# Mutating a helical minibinder against ComEA

The target is the competence protein ComEA from Actinokineospora, or possibly one domain of it. Proteins of this family bind DNA during bacterial transformation. The site is a mixed surface of strands, helices and loops, with hydrophobic side chains set among charged ones.

Target sequence: MVVAVVTGFVALSDSPVKEVPPDLAAATVDQPSASPSVAPEVVVDVVGKVASPGIRSLPDGSRVVDALRASGGALPGADLSALNLARRLGDGEQIHVGVPAPAVDGQAERPGALVNLNSASLAQLDTLPGVGSVTAQRILDWRTRHGRFTKVDQLHEIEGIGPARFTTLRDLVTVR

The binder is a three-helix miniprotein of 71 residues, starting from this sequence: SEEYFRLFLNVARIMIIRMVRRRALRREIEIYNQALQRVKEEFARDPEAFRSGSDFWRAFYRNVRELRRAQ

Predicted structure:
Amino acid sequence: MVVAVVTGFVALSDSPVKEVPPDLAAATVDQPSASPSVAPEVVVDVVGKVASPGIRSLPDGSRVVDALRASGGALPGADLSALNLARRLGDGEQIHVGVPAPAVDGQAERPGALVNLNSASLAQLDTLPGVGSVTAQRILDWRTRHGRFTKVDQLHEIEGIGPARFTTLRDLVTVR
Amino acid sequence: SEEYFRLFLNVARIMIIRMVRRRALRREIEIYNQALQRVKEEFARDPEAFRSGSDFWRAFYRNVRELRRAQ
């Protein structure tokens, strides 16, 4: 495979906050403090019977058919009857191809559910990045001592959760 | 178990979506998609290698680093 990046297909990206989030001690972040005023895009997650499932960034105004096309198209036998291919994509939306769409009024356990600090088991806490079994146990111990978490900011009180780790975790957890 | 591994996939997808929405990682979407796919393939080949959360995240970040170098 030619290593050359096809420049036309990398369009619209700005400089990301680099890197494997955890551990480069000499974190040289080449992060322009650029305004998010670049061309509007939506980010969606395409799952199910598609050739290349995954997270996609598409221009604002893109439709479900565009997300399907960007994912390599539906696999043979995929049932597309539940999809409105002409519908515009919502930012953060998960598109289910060839599987039942989640019922809006009846909520089953959903992909994308945040980890609830107040009901999470050790195993669920262990799924969090930068939270191994030791830190997960510290979270459970905190919950036992204080009864419950009332806000996510209380993670700062846990040994092993510094500012960088908290920044990652706050988007992955909830306190219900 | 396969259910346990799916929990890690869910957390990783949420993390990637939120980081990309902040526009800090948009150029790396494909790298993250490929890294997740590689970890899924590694799990399929050897589920016993994924017994703790550190096993998953270690494999994920290793694949991200490898894919970045291949660019």

All the structures and effects on binding described here are computed predictions, not laboratory measurements. Each mutant is made from, and compared with, the best design so far, called the parent.

Mutant 1. Consider F8D+I14V+R68E, two mutations in helix 1 and one in helix 3. The starting design has no reliable placement on the target, so the old residues have no assignable partners. Predicted affinity is lowered, and the mutant cannot be placed either. Removing hydrophobic bulk from helix 1 may hurt, but no contacts are available to test that idea.

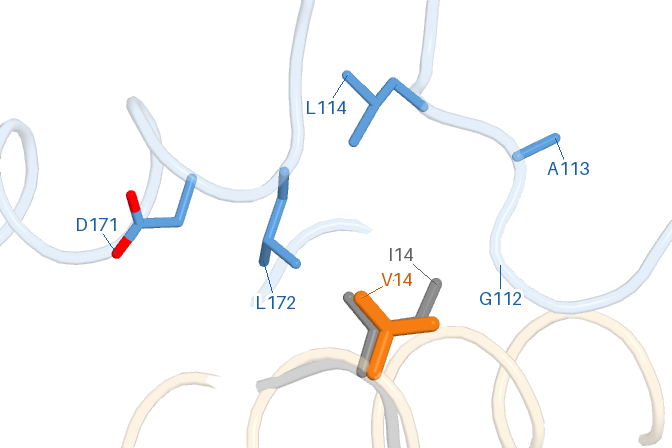
I14V near target Gly112, Leu114 and Leu172, with the old side chain gray, the new one orange and target residues blue. The close-ups each come from a single predicted structure, whose polar contacts are dashed; the discussion ignores those that don't recur across predictions.

Mutant 2. L7Y puts an aromatic ring on helix 1, replacing a leucine with no defined contacts. The predicted affinity is essentially unaltered. The tyrosine only grazes target Thr127, probably too little to matter, and the starting design remains the parent.

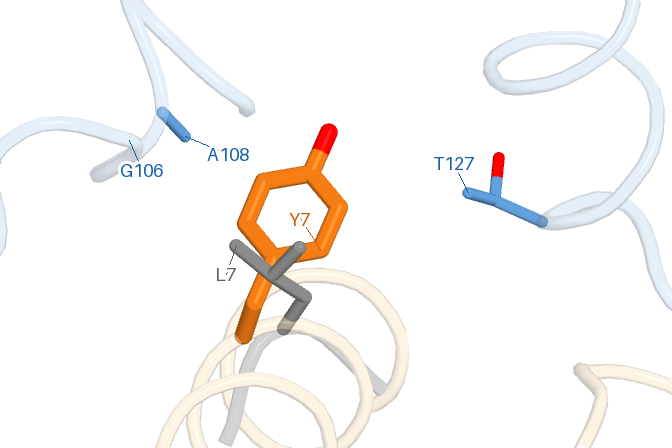
L7Y in superposed binders, near target Gly106, Ala108 and Thr127.

Mutant 3. F8W+R27E enlarges a helix 1 ring and reverses a loop charge, again at positions without known partners. Carrying both, the binder is expected to bind about as well as the parent. Trp8 rests against target Thr127, while Glu27 finds no lasting partner. That packing apparently buys little, and neither mutation is kept.

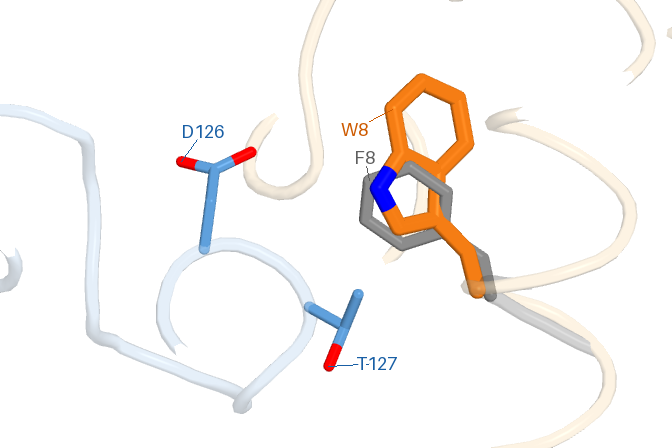
F8W in superposed binders, beside target Asp126 and Thr127.

Mutant 4. L7Y+V11N pairs the tyrosine with a polar residue one turn along helix 1, where the old valine also has no assignable contact. The pair is a predicted gain for binding and becomes the parent. Tyr7 brushes target Val104, Gln107 and Thr127, and Asn11 lightly meets the same threonine. Since L7Y alone is neutral, V11N appears to make the difference, at least alongside Tyr7. An amide may suit the threonine's polar groups better than valine does.

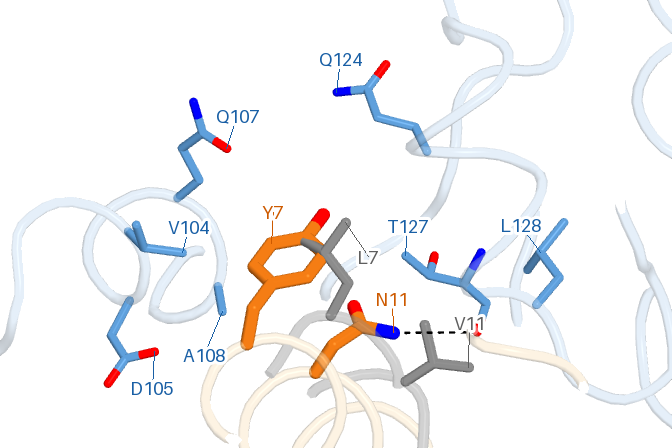
L7Y+V11N with target Val104, Gln107, Gln124 and Thr127.

Mutant 5. Now take N11E+I17F. In the parent, Asn11 skims target Thr127, and Ile17 nestles against target Val43, Asp45, Ile55 and Gly92. Modelled affinity is sharply lowered, and the binder loses any dependable placement. Phenylalanine may be too bulky for the isoleucine's seat, or glutamate may be unwelcome near target Asp126, but the two effects cannot be separated.

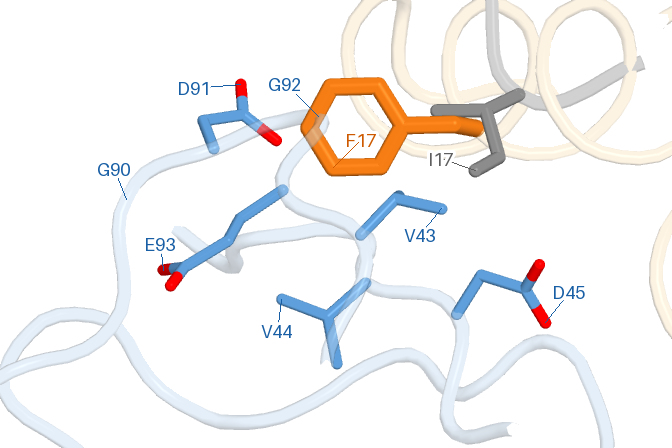
I17F overlaid on the parent complex, with target Val43, Asp45 and Gly92.

Mutant 6. N11S+W57H changes two neighbours of target Thr127. Asn11 touches it lightly, while Trp57 in helix 3 hydrogen-bonds to its backbone and lies against target Pro129. Predicted affinity is severely compromised, with no settled binding mode. Both replacements are smaller and may fall short of the target, though either could be responsible.

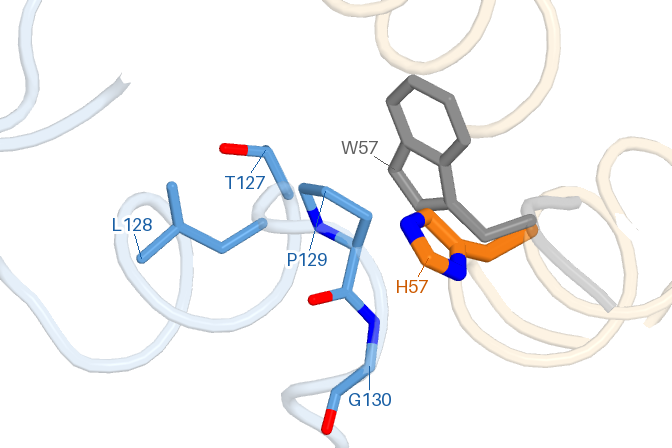
W57H overlaid on the parent complex, with target Thr127, Leu128 and Pro129.

Mutant 7. In E3R+R18I+F56L, the best-connected old residue is Arg18 of helix 1, which hydrogen-bonds to the backbone of target Gly112 and leans on target Leu114, Asp171 and Leu172. Glu3 just reaches target Val104, and Phe56 in helix 3 has no regular partner. With these mutations, the design is predicted to bind more strongly, and all three carry forward. Ile18 lies against target Asp171, Arg3 grazes target Glu109, and Leu56 stays uninvolved. The binder shifts, bringing its Tyr4 onto target Ala123 and Asp126 and its Tyr7 onto Ala123. It gives up Asn10's hydrogen bond to target Gln94 and Arg22's packing on Asp171. Better seating of the tyrosines may explain the gain, but no single mutation can claim it.

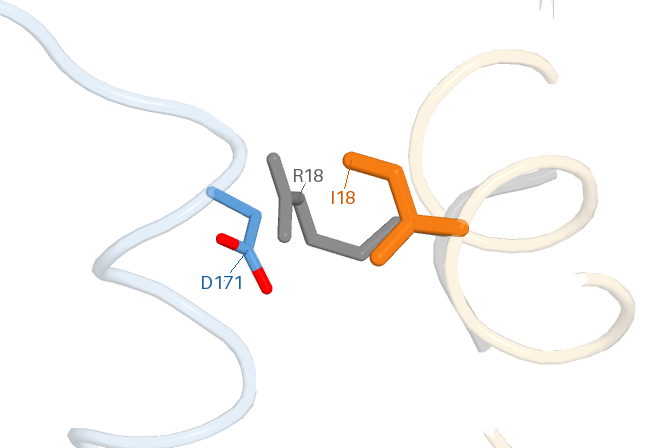
R18I in superposed binders, beside target Asp171.

Mutant 8. F8Y+N33T alters Phe8, at the fringe of target Thr127, and helix 2's Asn33, which sits on target Gly54 and hydrogen-bonds to the backbone of target Ile55. The pair is a large predicted loss for binding and leaves the binder's position uncertain. A β-branched threonine may fit poorly in this helix or against the target strand, although the new hydroxyl at position 8 could also contribute.

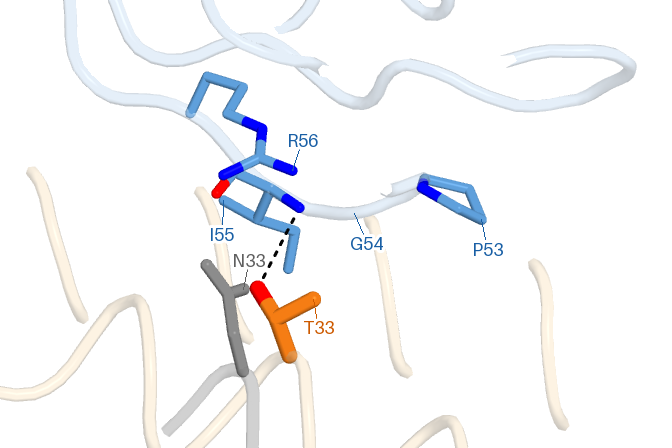
N33T with target Pro53, Gly54, Ile55 and Arg56.

Mutant 9. Consider N33Y alone, replacing the same asparagine over target Gly54 and Ile55. Computed affinity is neither clearly raised nor lowered, so the parent stays. Tyr33 covers both residues without the hydrogen bond, and the binder moves, taking its Ile29 off target Ser57. Ring packing seems able to stand in for the polar contact.

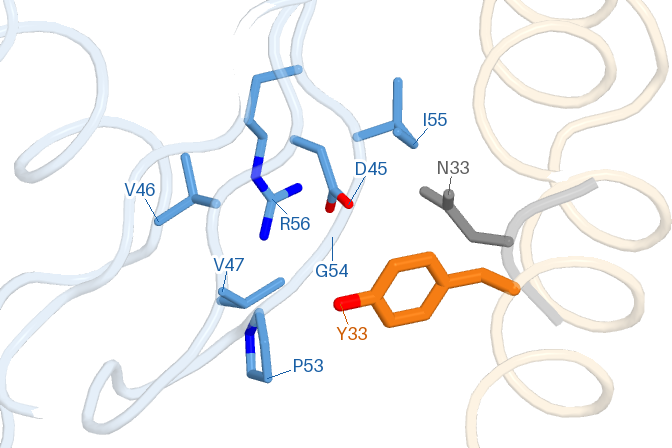
N33Y with target Val47, Pro53, Gly54 and Ile55.

Mutant 10. Y7T removes the helix 1 ring that now spans target Glu109, Ala123, Gln124 and Thr127. Modelled affinity is badly compromised. Thr7 reaches only Gln124 and Thr127, and binder Ile29 leaves target Ser57. Mutant 9 tolerates that last change, so the shrunken footprint at position 7 is the likelier cause, perhaps together with threonine's weaker helix preference.

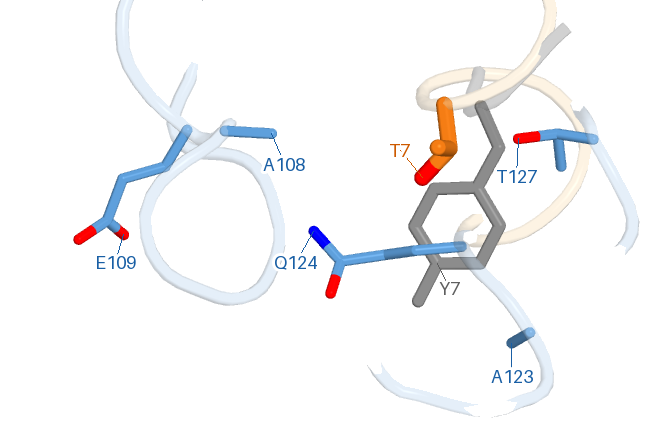
Y7T with target Glu109, Ala123, Gln124 and Thr127.

Mutant 11. F5Y adds a hydroxyl to a helix 1 ring that makes no persistent contact with the target. Carrying it, the design is predicted to be a far stronger binder and becomes the parent. Tyr5 has no steady partner either, but the binder resettles with its Tyr61 against target Val20. Its Ile29 leaves target Ser57, and its Arg21 loses packing on target Asp91, though a salt bridge links that pair. The effect is presumably indirect, and the contacts do not explain its size.

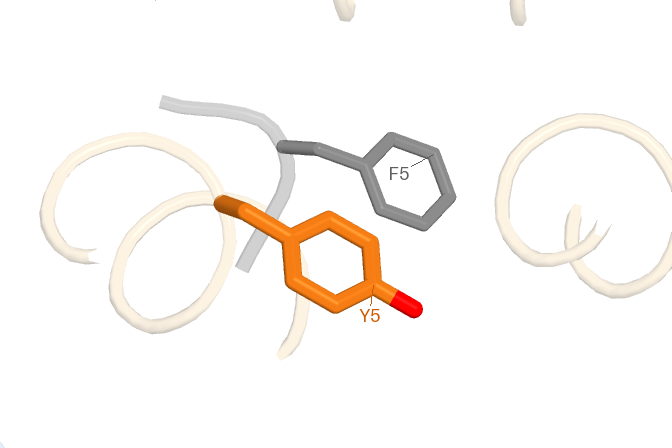
F5Y, with no target residue near enough to draw.

Mutant 12. L25P places proline in the loop after helix 1, where the leucine does not consistently engage the target. It is a computed loss for binding. Pro25 also lacks a partner, yet the binder shifts. Its Ile17 gains packing on target Val44 and Gly92, and its Arg21 on Gly92, while its Asn33 lifts off target Gly54. The salt bridges from binder Arg21 to target Asp91 and binder Glu30 to target Arg56 both break. Proline's restricted backbone probably reshapes the loop and displaces the flanking helices.

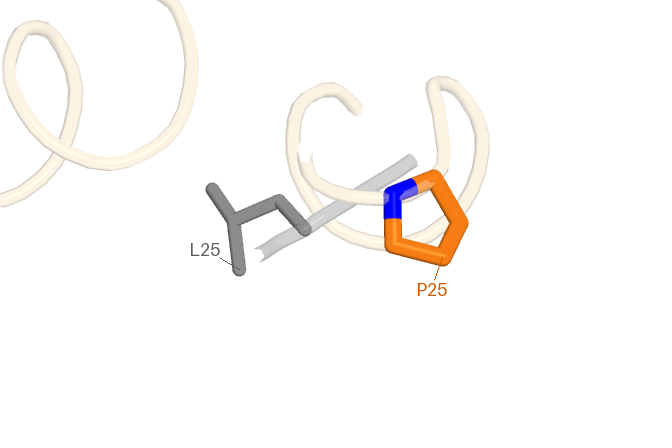
L25P in superposed binders, with no target residue within drawing range.

Mutant 13. Take G53Y, at a helix 3 glycine whose backbone hydrogen-bonds to target Asp126. Expected affinity falls steeply, and no reliable complex emerges. A bulky ring probably prevents the close backbone approach that glycine allows.

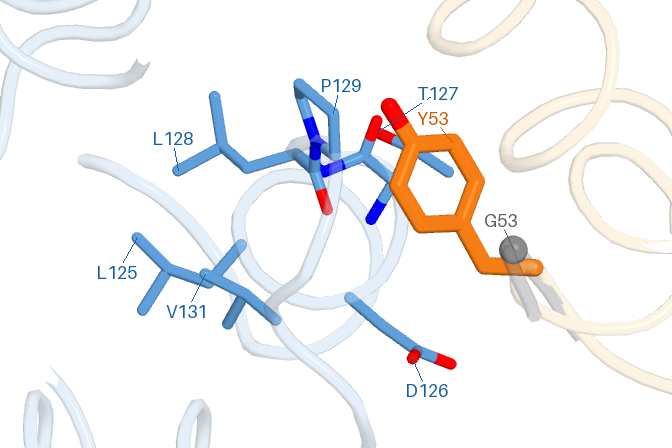
G53Y overlaid on the parent complex, with target Asp126, Thr127 and Pro129.

Mutant 14. R23L replaces a loop arginine that lies along target Val38 and forms a salt bridge with target Glu41. Predicted affinity is heavily compromised. Leu23 holds neither partner, and the shifted binder loses Glu30's salt bridge to target Arg56 and Tyr61's contact with target Val20. Binder Arg26 takes over Glu41, while binder Met15 and Arg21 gain packing on target Pro129 and Asp91, respectively. These apparently fail to compensate, suggesting that Arg23 helps hold the whole interface in register.

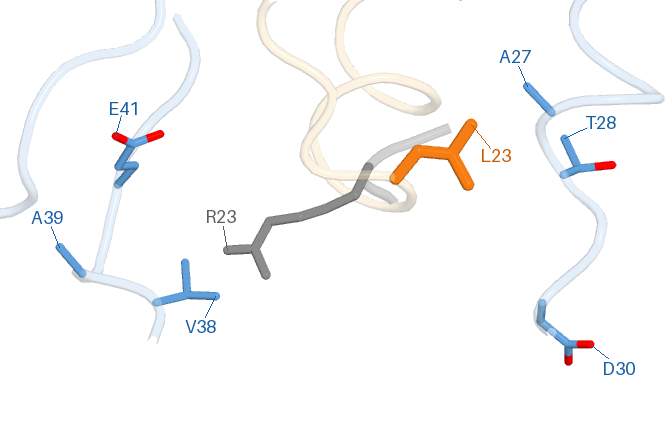
R23L with target Val38, Ala39 and Glu41.

Mutant 15. Y7R puts a flexible cation in place of the ring that rests on target Ala123, Gln124 and Thr127. With it, the design is expected to bind more weakly than the parent. Arg7 keeps Gln124 and Thr127 and forms a salt bridge with target Glu109, but misses Ala123. As the binder moves, its Val20 meets target Arg56 and Ser57, and its Ser54 makes a backbone hydrogen bond with target Asp126. However, its Tyr4 leaves target Asp126 and Thr127, and its Tyr61 leaves target Val20. The new charge pair seems not to repay the lost aromatic packing.

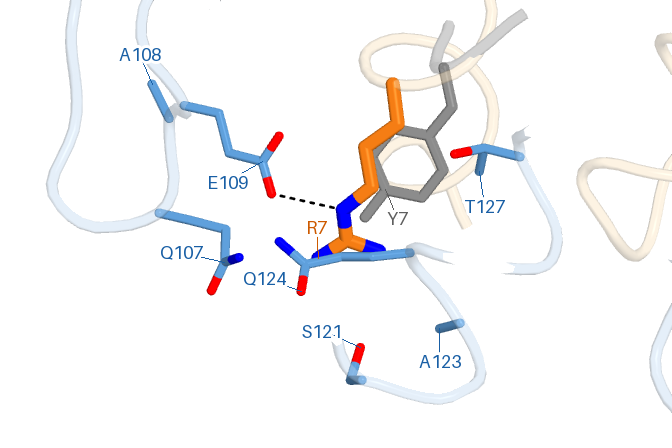
Y7R with target Glu109, Ala123, Gln124 and Thr127.

The best design is mutant 11, which carries E3R+F5Y+L7Y+V11N+R18I+F56L. It has a confidently modelled interface and is predicted to bind far better than the start.

Final sequence: SERYYRYFLNNARIMIIIMVRRRALRREIEIYNQALQRVKEEFARDPEAFRSGSDLWRAFYRNVRELRRAQ

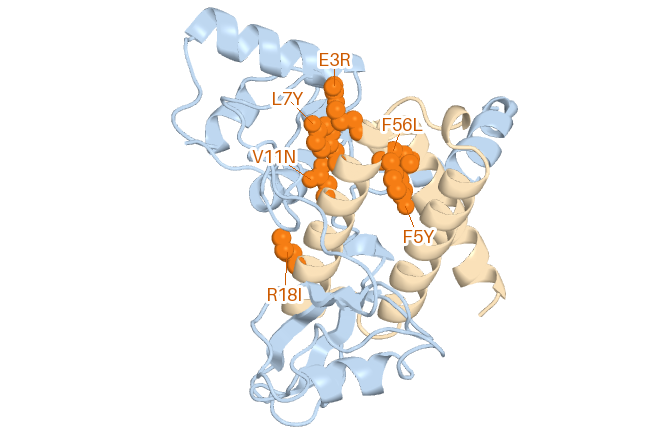
The final complex, with the target pale blue, the binder pale orange and side chains that differ from the start as orange spheres.

The predictions favor a binder whose first helix carries most of the interface. Tyrosines at 4 and 7 cover the target helix around Ala123 and Thr127, and asparagines at 10 and 11 hydrogen-bond to target Gly112, Ala113 and Thr127. Aliphatic residues from 14 to 20 meet target Pro22, Val43, Ile55, Leu114 and Leu172. Complementary charges surround them: binder arginines 13, 21, 22 and 23 pair with target Asp45, Asp91, Asp171 and Glu41, respectively, and binder Glu30 with target Arg56. Most of these roles are read from the final model and are not tested by single mutations.

Elsewhere on the binder, the models favor tyrosine at 5 and glycine at 53, accept asparagine or tyrosine at 33, and place Trp57 and Tyr61 against target Pro129 and Pro22. They disfavor threonine or arginine at 7, leucine in place of Arg23, proline at 25 and a bulky ring at 53. Positions 5 and 25 show that even residues without steady target contacts deserve care, because changing them can alter both how the binder sits and its predicted affinity.